Substitutions in an antibody Fv against a DUF2384 protein

The target is a DUF2384 domain-containing protein from Acidobacteriota, with this sequence: MAATPQGPSVPPPTLAEIRAGLPASFLDRLKDTLDVTETQLARVVGIPRQTLVRRRLRGVLRRDEGDRAARVARVFNMALSYFDGNREHALDWLKHPNPALAGETPLRRADTATGAEDVIDLIGRLEHGIPT

Its site is mostly helical, spanning K31 to R58, with a loop at D35 to T37. Every effect on binding described here, like every structure, is computed rather than measured.

The binder starts as this antibody Fv: VH: EVKLLESGGGLVQPGGSQKLSCAASGFPIRDDFMSWVRQAPGKGLEWIGEIEEKGGETNYTPSLKDKFIISRDNAKNTLYLQMSKVRSEDTALYYCARDKLLALDYWGQGTTLTVSS VL: DIVMTQAAFSNPVTLGTSASISCRSSKSLDEDEDDLFLYWYLQKPGQSPQLLIYQLSKRASGVPDRFSSSGSGTDFTLRISRVEAEDVGVYYCAQYTGSPFTFGGGTKLEIK

Predicted structure:
């Protein structure tokens, strides 16, 4: 395997942190890690742009918003692990349409809990050589 | 230091088209939404619209959405406003502005578009 | 669209006294949120607009503390204590609680 720089994972928040109000700075980390715009971030986490701004100003996310952000981080971390820490390859995979997901990108699919499970299952099949 | 410099104004005939530019220096525009705002002579400010960081989506004042197209070239650190089918009511000073957290925190000097009769 | 309404002129003020500029929105800006996306801009004669106040009451960088802003629902006020000659210009309120971004018509501050 060619030597490539490894990207950092996004440490998953604990359940207690989500219940107490996940810091809105988690969105900044997620946005930077995914290399997405504010509009793309809003779409993936299911939070309107104006609401994201309000949450950054207040400093914390609502519980359901924290759950959605944590879900996206988990999908990224699993893709990152599948690509041996290669952030560029993980992001390319996450952002390109996938036939196993009916032509959606994995990142777009992760905007719901069910869709995120589809992506996680797909990564699992790829890791074990199971045809998708 | 942050600077925004609009250009491309001037005299345009009714029904014509024009493209305005906004050159940014002192910050990379790729990190921010950018807006266009206009001000007709002796009148107040009118928001035209905005464009997201990477240029994929725009949002306009509804009554203006079919007249204007906002675009950006982040490699050139430049914002654009394309207008079509101009009328005398489009005579105005056109500003670009940086959008930080829904606040237009820095504005250019503006460039004047004059639509002749 | 949310319409922002301002009187075109303030009452003329004497230098060193206080001025108030009112702004009214056509619908409530704070229905379910703690923070309001209400803004104040100053356009000095011959200059571009400059941000004074964001999120109802926060002063932009370099804005003196003699500028303050308050309000709720549909009624908002910019207050300028100890008015100085450099404060002359047109004051615009604005909102971006929802699209589109809208400005008030502007209020001209006049010195006696």
């Amino acid at each position: 395997m060619a030597a490539t720089p490894q990207g950092p994972s996004v440490p998953p928040p604990t359940l207690a942190e989500i219940r107490a109000g996940l810091p809105a700075s988690f969105l900044d980390r997620l946005k930077d890690t995914l290399d997405v715009t504010e509009t793309q971030l809003a779409r993936v986490v299911g939070i309107p742009r104006q609401t994201l701004v309000r949450r950054r100003l207040r400093g914390v996310l609502r519980r359901d918003e924290g759950d959605r952000a944590a879900r996206v981080a988990r999908v990224f971390n699993m893709a990152l692990s599948y690509f041996d820490g290669n952030r560029e390859h993980a992001l390319d995979w996450l952002k390109h349409p996938n036939p196993a997901l009916a032509g959606e990108t994995p990142l777009r699919r992760a905007d719901t809990a069910t869709g995120a499970e589809d992506v996680i299952d797909l990564i699992g099949r790829l890791e074990h050589g199971i045809p998708t | 230091e942050v600077k925004l410099l609009e250009s491309g104004g001037g005299l345009v005939q009714p029904g014509g088209s024009q493209k305005l530019s906004c050159a940014a220096s002192g910050f990379p525009i790729r990190d921010d939404f950018m807006s266009w705002v206009r001000q007709a002579p002796g009148k107040g400010l009118e928001w035209i619209g905005e464009i997201e960081e990477k240029g994929g989506e725009t949002n306009y004042t509804p009554s203006l959405k079919d007249k204007f197209i906002i675009s950006r070239d982040n490699a050139k650190n430049t914002l654009y406003l394309q207008m079509s089918k101009v009328r005398s009511e489009d005579t105005a000073l056109y500003y670009c502005a940086r959008d930080k957290l829904l606040a237009l925190d820095y504005w250019g000097q503006g460039t004047t578009l004059t639509v002749s009769s | 669209d949310i319409v922002m309404t301002q009187a075109a002129f303030s009452n003329p003020v004497t230098l060193g006294t206080s001025a108030s500029i009112s702004c009214r929105s056509s619908k409530s800006l704070d229905e379910d949120e703690d923070d309001l996306f209400l803004y104040w801009y100053l356009q000095k004669p011959g200059q571009s607009p400059q941000l004074l106040i964001y999120q109802l009451s926060k002063r932009a960088s370099g804005v003196p503390d003699r500028f303050s802003s308050s309000g709720s629902g549909t009624d908002f006020t910019l207050r300028i204590s100890r008015v100085e000659a450099e404060d002359v210009g047109v004051y615009y309120c604005a909102q971006y609680t929802g699209s589109p971004f809208t400005f008030g018509g502007g209020t001209k501050l006049e010195i006696k």

Binder residues are marked HC (heavy chain) or LC (light chain) and numbered sequentially along each chain; unmarked residues are the target's. Each mutant is made from, and compared with, the working design, meaning the best so far.

Is E to D at HC position 52, with A to T at HC position 103, harmful or helpful? HC E52 hydrogen bonds to T37, while HC A103 makes no lasting contact.

Helpful, the prediction says, and both are carried forward. HC D52 keeps the bond and also rests against T37, and HC T103 stays off the target. HC F33 now meets E38, and the LC Y96 backbone bonds to Q50. The shorter acid may fit more closely, though neither substitution is tested alone.

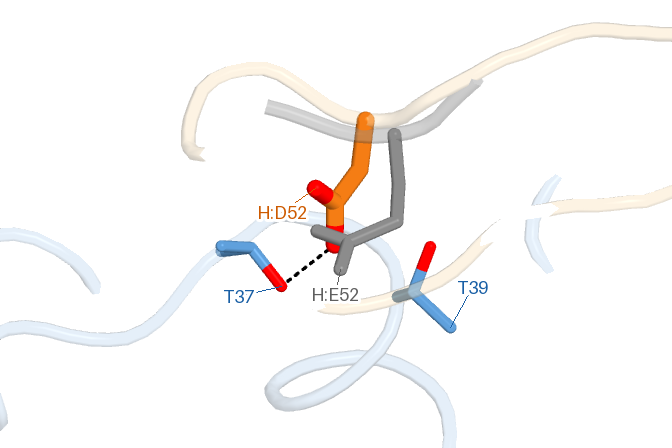
E to D at HC position 52, with the old side chain gray, the new one orange, and target T37 and T39 blue. Only one of the repeated predictions is pictured each time, with dashes for its possible hydrogen bonds; the text goes by what most predictions agree on, which may be fewer bonds.

What is your verdict on E to I at HC position 50 with F to V at LC position 37: a help, a hindrance, or neither? HC E50 forms a salt bridge with R49, and LC F37 lies against Q50, V53 and R54.

A large predicted hindrance. The complex cannot be modelled reliably, so its contacts are unknown. Isoleucine cannot pair with a charge and valine covers less surface than phenylalanine, so either could be responsible.

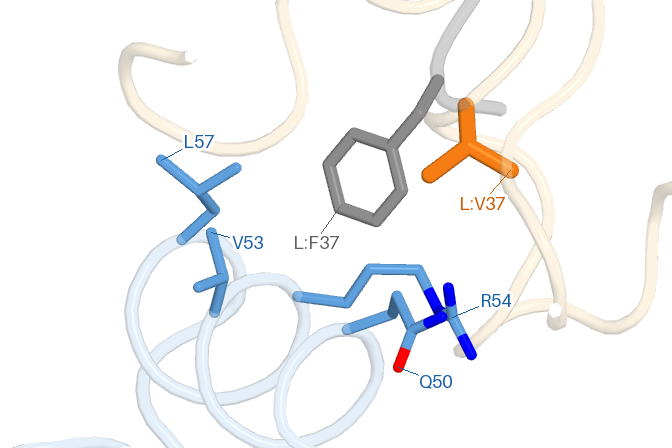
F to V at LC position 37, with target Q50, V53, R54 and L57.

How does D to E at HC position 99 alter the interaction? The aspartate forms a salt bridge with R49.

The modelled interaction is enhanced, and this mutant becomes the working design. HC E99 keeps the bridge, perhaps reaching it more comfortably with its extra methylene. Elsewhere, HC K54 settles against D35, and HC E57 leaves T39.

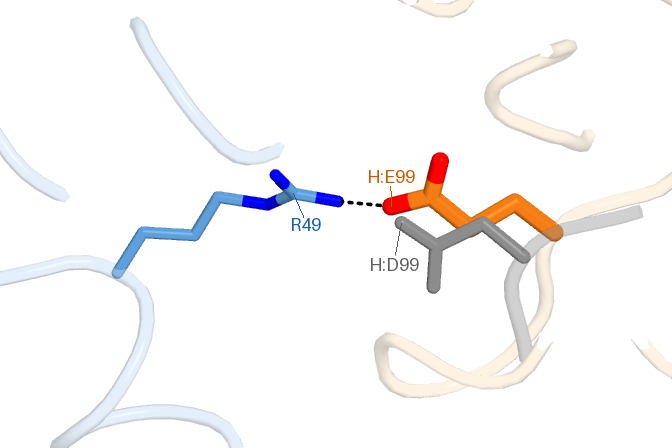
D to E at HC position 99, with target R49.

Does P to N at HC position 28 damage the interface? The proline has no stable contact with the target.

No, binding is predicted to hold about level, and the working design stays unchanged. The asparagine is also off the interface. A salt bridge appears between LC E31 and R54, without evident benefit.

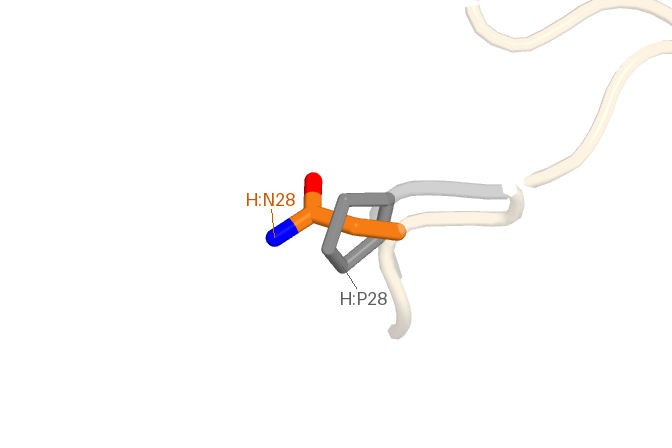
P to N at HC position 28, with no target residue near enough to draw.

Would a mutant with P to N at HC position 28, E to D at HC position 53 and D to S at LC position 35 beat the working design? HC P28 is off the interface, and LC D35 only grazes R54 and L57. HC E53 pairs with K31, touches T37 and bonds to the E38 backbone.

Yes, it is expected to, and all three are kept. HC D53 preserves those contacts, while HC N28 and LC S35 make no steady ones. HC D52 now bonds to both T37 and T39, although HC K54 loosens against D35 and LC E33 leaves R54. The shorter acid may seat its loop better, but the credit cannot be divided.

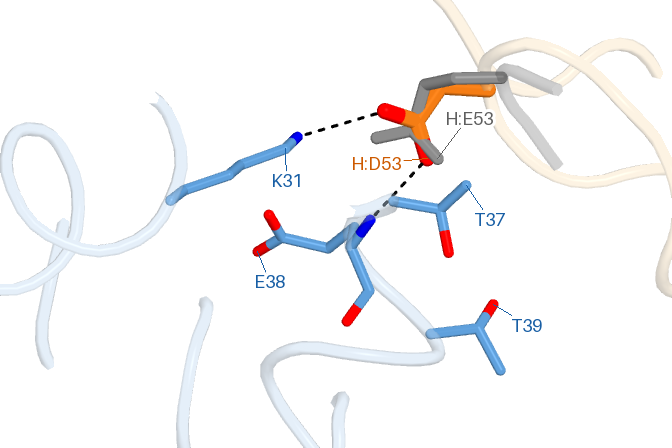
E to D at HC position 53, with target K31, T37, E38 and T39.

Is L to I at HC position 101, with L to F at LC position 36, harmful or helpful? These leucines touch V53 and R54, respectively.

Very harmful, by prediction. HC I101 still meets V53, but LC F36 contacts L57 instead of R54, and HC D52 loses T39. Both substitutions stay hydrophobic, which suggests that shape matters.

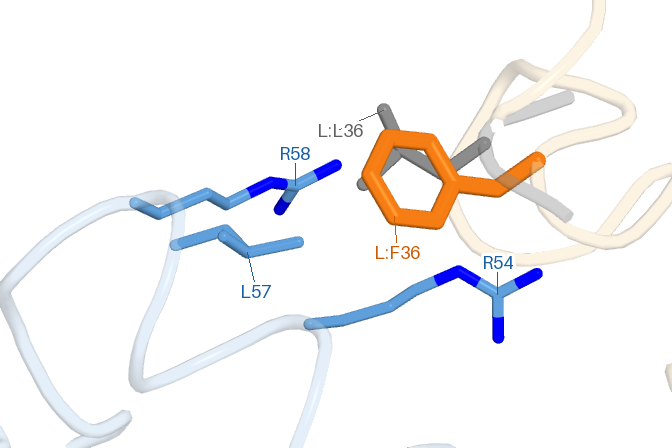
L to F at LC position 36, with target R54, L57 and R58.

Are E to Q at HC position 57, L to I at LC position 36 and Y to R at LC position 96 together a help, a hindrance, or neither? HC E57 touches T39 and pairs with R43, LC L36 rests on R54, and the LC Y96 backbone bonds to Q50.

A major hindrance in the model. HC Q57 retains only T39, LC I36 loses contact, and LC R96 sits near the similarly positive R49. Removing an acid and adding a base probably both suit this arginine-rich surface poorly.

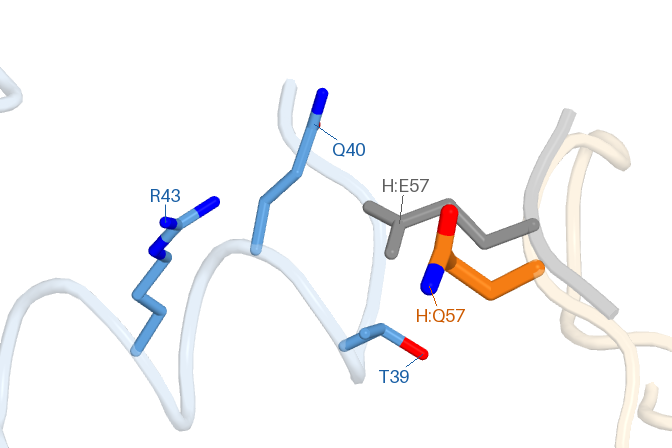
E to Q at HC position 57, with target T39, Q40 and R43.

How do D to E at HC position 52, E to D at LC position 31 and L to I at LC position 36 alter the interaction? HC D52 bonds to T37 and T39, LC E31 pairs with R54, and LC L36 lies against that arginine.

The computed interaction is greatly diminished. LC D31 and LC I36 both lose R54. HC E52 shifts to E38 and T39, while HC E57 loses its bridge to R43. Shortening an acid is evidently no general recipe, since each position probably needs its own reach.

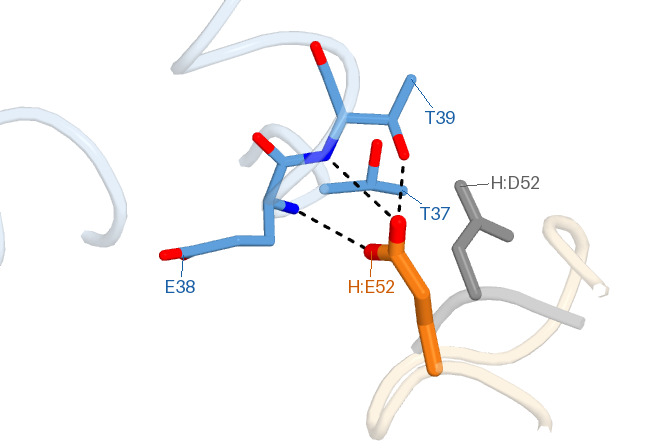
D to E at HC position 52, with target T37, E38 and T39.

Do F to Y at HC position 33, E to Q at HC position 57 and F to M at LC position 37 damage the interface? HC F33 touches E38 and R49, HC E57 engages T39 and R43, and LC F37 covers Q50, V53 and R54.

Yes, predicted binding suffers badly. HC Y33 hydrogen bonds to T39 and R49, but HC Q57 loses R43, LC M37 trades Q50 and V53 for L57, and HC D53 loses K31. The new bonds seemingly cannot repay the lost salt bridges and packing.

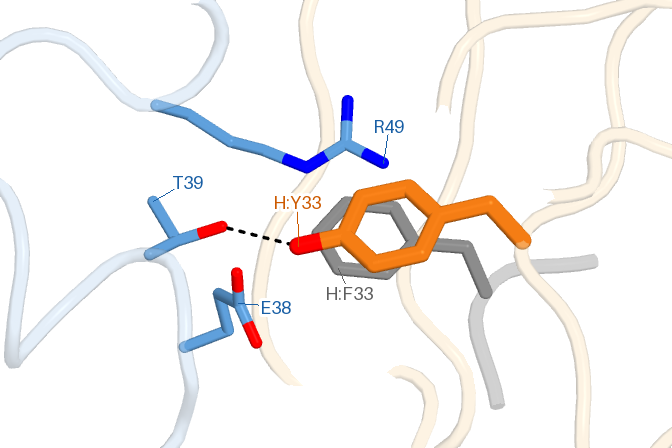
F to Y at HC position 33, with target E38, T39 and R49.

If built, would a mutant with D to I at LC position 34 and F to Y at LC position 37 beat the working design? LC D34 pairs with R58, and LC F37 sits on Q50, V53 and R54.

Probably not; it is expected to fall far short. LC I34 touches R54 and R58 but cannot form a salt bridge. LC Y37 bonds to the R54 backbone and exchanges Q50 for L57. The missing charge or the shifted ring could explain the drop.

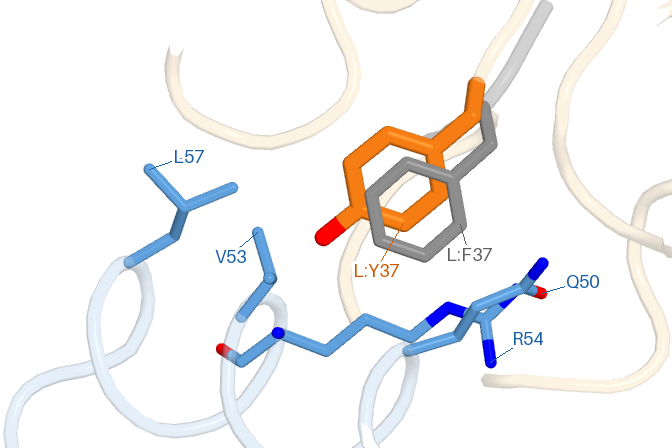
F to Y at LC position 37, with target Q50, V53, R54 and L57.

Is L to Y at HC position 102 harmful or helpful? The leucine nestles among R49, Q50 and V53.

Strongly harmful, as computed. The tyrosine hydrogen bonds to R49 and keeps V53 but gives up Q50, while HC D52 loses T39 and HC D53 loses T37. This substitution acts alone, and its bulk probably unsettles the neighbouring loop's fit.

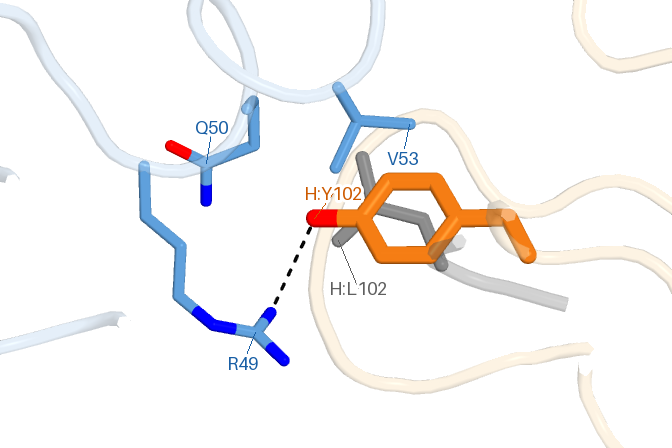
L to Y at HC position 102, with target R49, Q50 and V53.

What is your verdict on D to Y at HC position 52, K to S at HC position 54 and L to M at HC position 101? The aspartate bonds to T37 and T39, the lysine pairs with D35, and the leucine touches V53.

A hindrance, according to the prediction. HC Y52 merely rests on T39, HC S54 touches T37 and T39, and HC M101 adds L57. HC D53 gains bonds to T39 but loses K31. Giving up the salt bridges to D35 and K31 plausibly outweighs the gains.

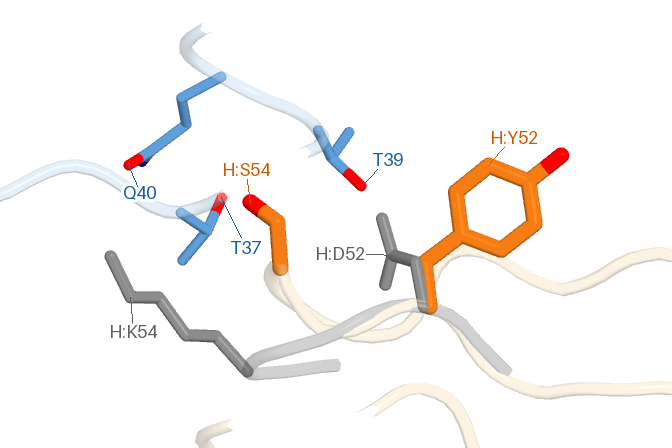
K to S at HC position 54 and D to Y at HC position 52, with the old binder laid onto the new pose beside target T37, T39 and Q40.

How do F to Y at HC position 33 and L to F at HC position 102 alter the interaction? HC F33 contacts E38 and R49, and HC L102 contacts R49, Q50 and V53.

The modelled interaction is sharply diminished. Both positions keep their partners, and HC Y33 adds a bond to R49, yet HC D52 loses its bonds to T37 and T39. Extra bulk around R49 may displace it.

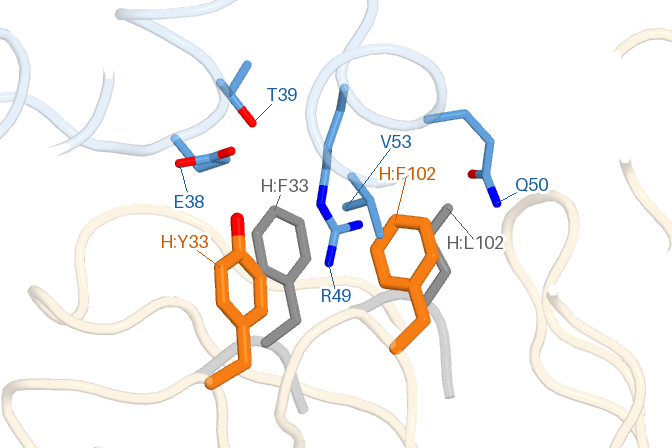
L to F at HC position 102 and F to Y at HC position 33, with target E38, T39, R49, Q50 and V53.

Do L to Y at LC position 36 and T to L at LC position 97 damage the interface? LC L36 leans on R54, and LC T97 just brushes Q50.

Yes, binding is expected to suffer greatly. LC Y36 touches R54 and L57, and LC L97 still brushes Q50. The contacts do not explain this result.

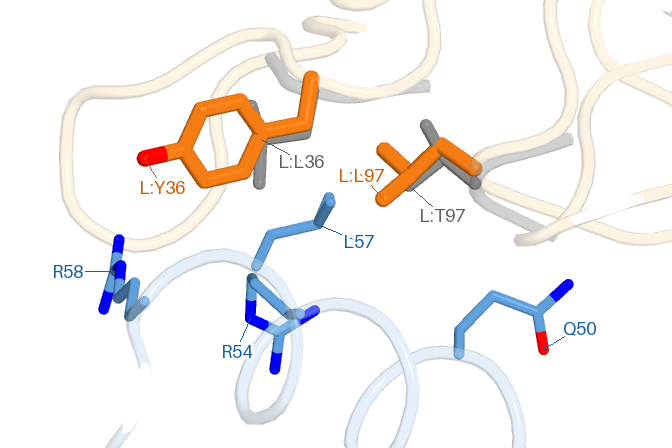
L to Y at LC position 36 and T to L at LC position 97, with target Q50, R54, L57 and R58.

Would F to M at HC position 33 with E to K at HC position 57 beat the working design? HC F33 lies against E38 and R49, while HC E57 touches T39 and pairs with R43.

Probably not; its predicted binding falls far short. HC M33 keeps only R49, and HC K57 puts a positive charge beside R43, likely turning attraction into repulsion.

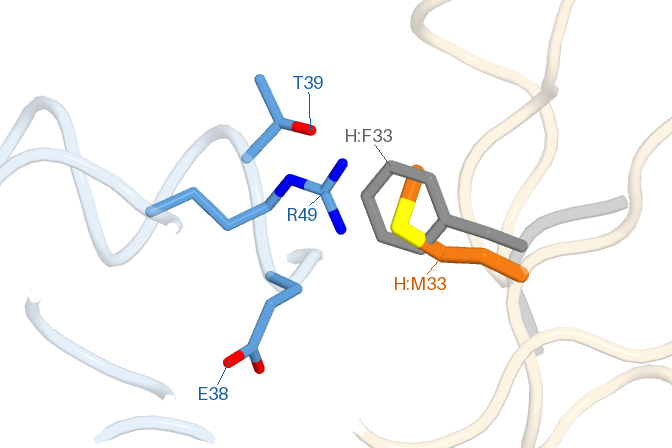
F to M at HC position 33, with target E38, T39 and R49.

The best design overall carries HC N28, HC D52, HC D53, HC E99, HC T103 and LC S35, and is predicted to bind far better than the start, with a confidently modelled interface: VH: EVKLLESGGGLVQPGGSQKLSCAASGFNIRDDFMSWVRQAPGKGLEWIGEIDDKGGETNYTPSLKDKFIISRDNAKNTLYLQMSKVRSEDTALYYCAREKLLTLDYWGQGTTLTVSS VL: DIVMTQAAFSNPVTLGTSASISCRSSKSLDEDEDSLFLYWYLQKPGQSPQLLIYQLSKRASGVPDRFSSSGSGTDFTLRISRVEAEDVGVYYCAQYTGSPFTFGGGTKLEIK

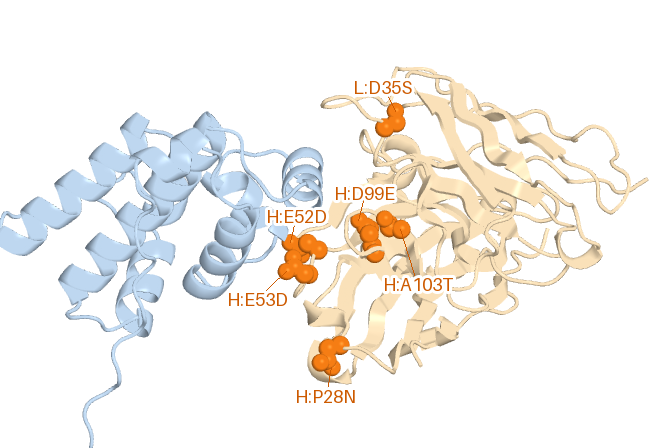
The final complex, with the target pale blue, the binder pale orange and the side chains that differ from the start as orange spheres.

The predictions favor a binder that meets this basic site with acids: HC E50 and HC E99 at R49, HC D53 at K31, HC E57 at R43, LC E31 at R54, LC D32 at R54 and R55, and LC D34 at R58. HC K54 supplies the opposite charge for D35, and a short aspartate at HC position 52 bonds to T37 and T39.

For packing, they favor phenylalanine at HC position 33 and LC position 37, and leucine at HC positions 101 and 102 and LC position 36, mainly against the helix from R49 to R54. They disfavor neutralizing the paired acids, placing positive charges near R43 or R49, and putting aromatic rings at HC position 102 or LC position 36, even when new contacts appear. Most of these preferences come from combined substitutions, so the firmest are those tested alone: glutamate over aspartate at HC position 99, and leucine over tyrosine at HC position 102.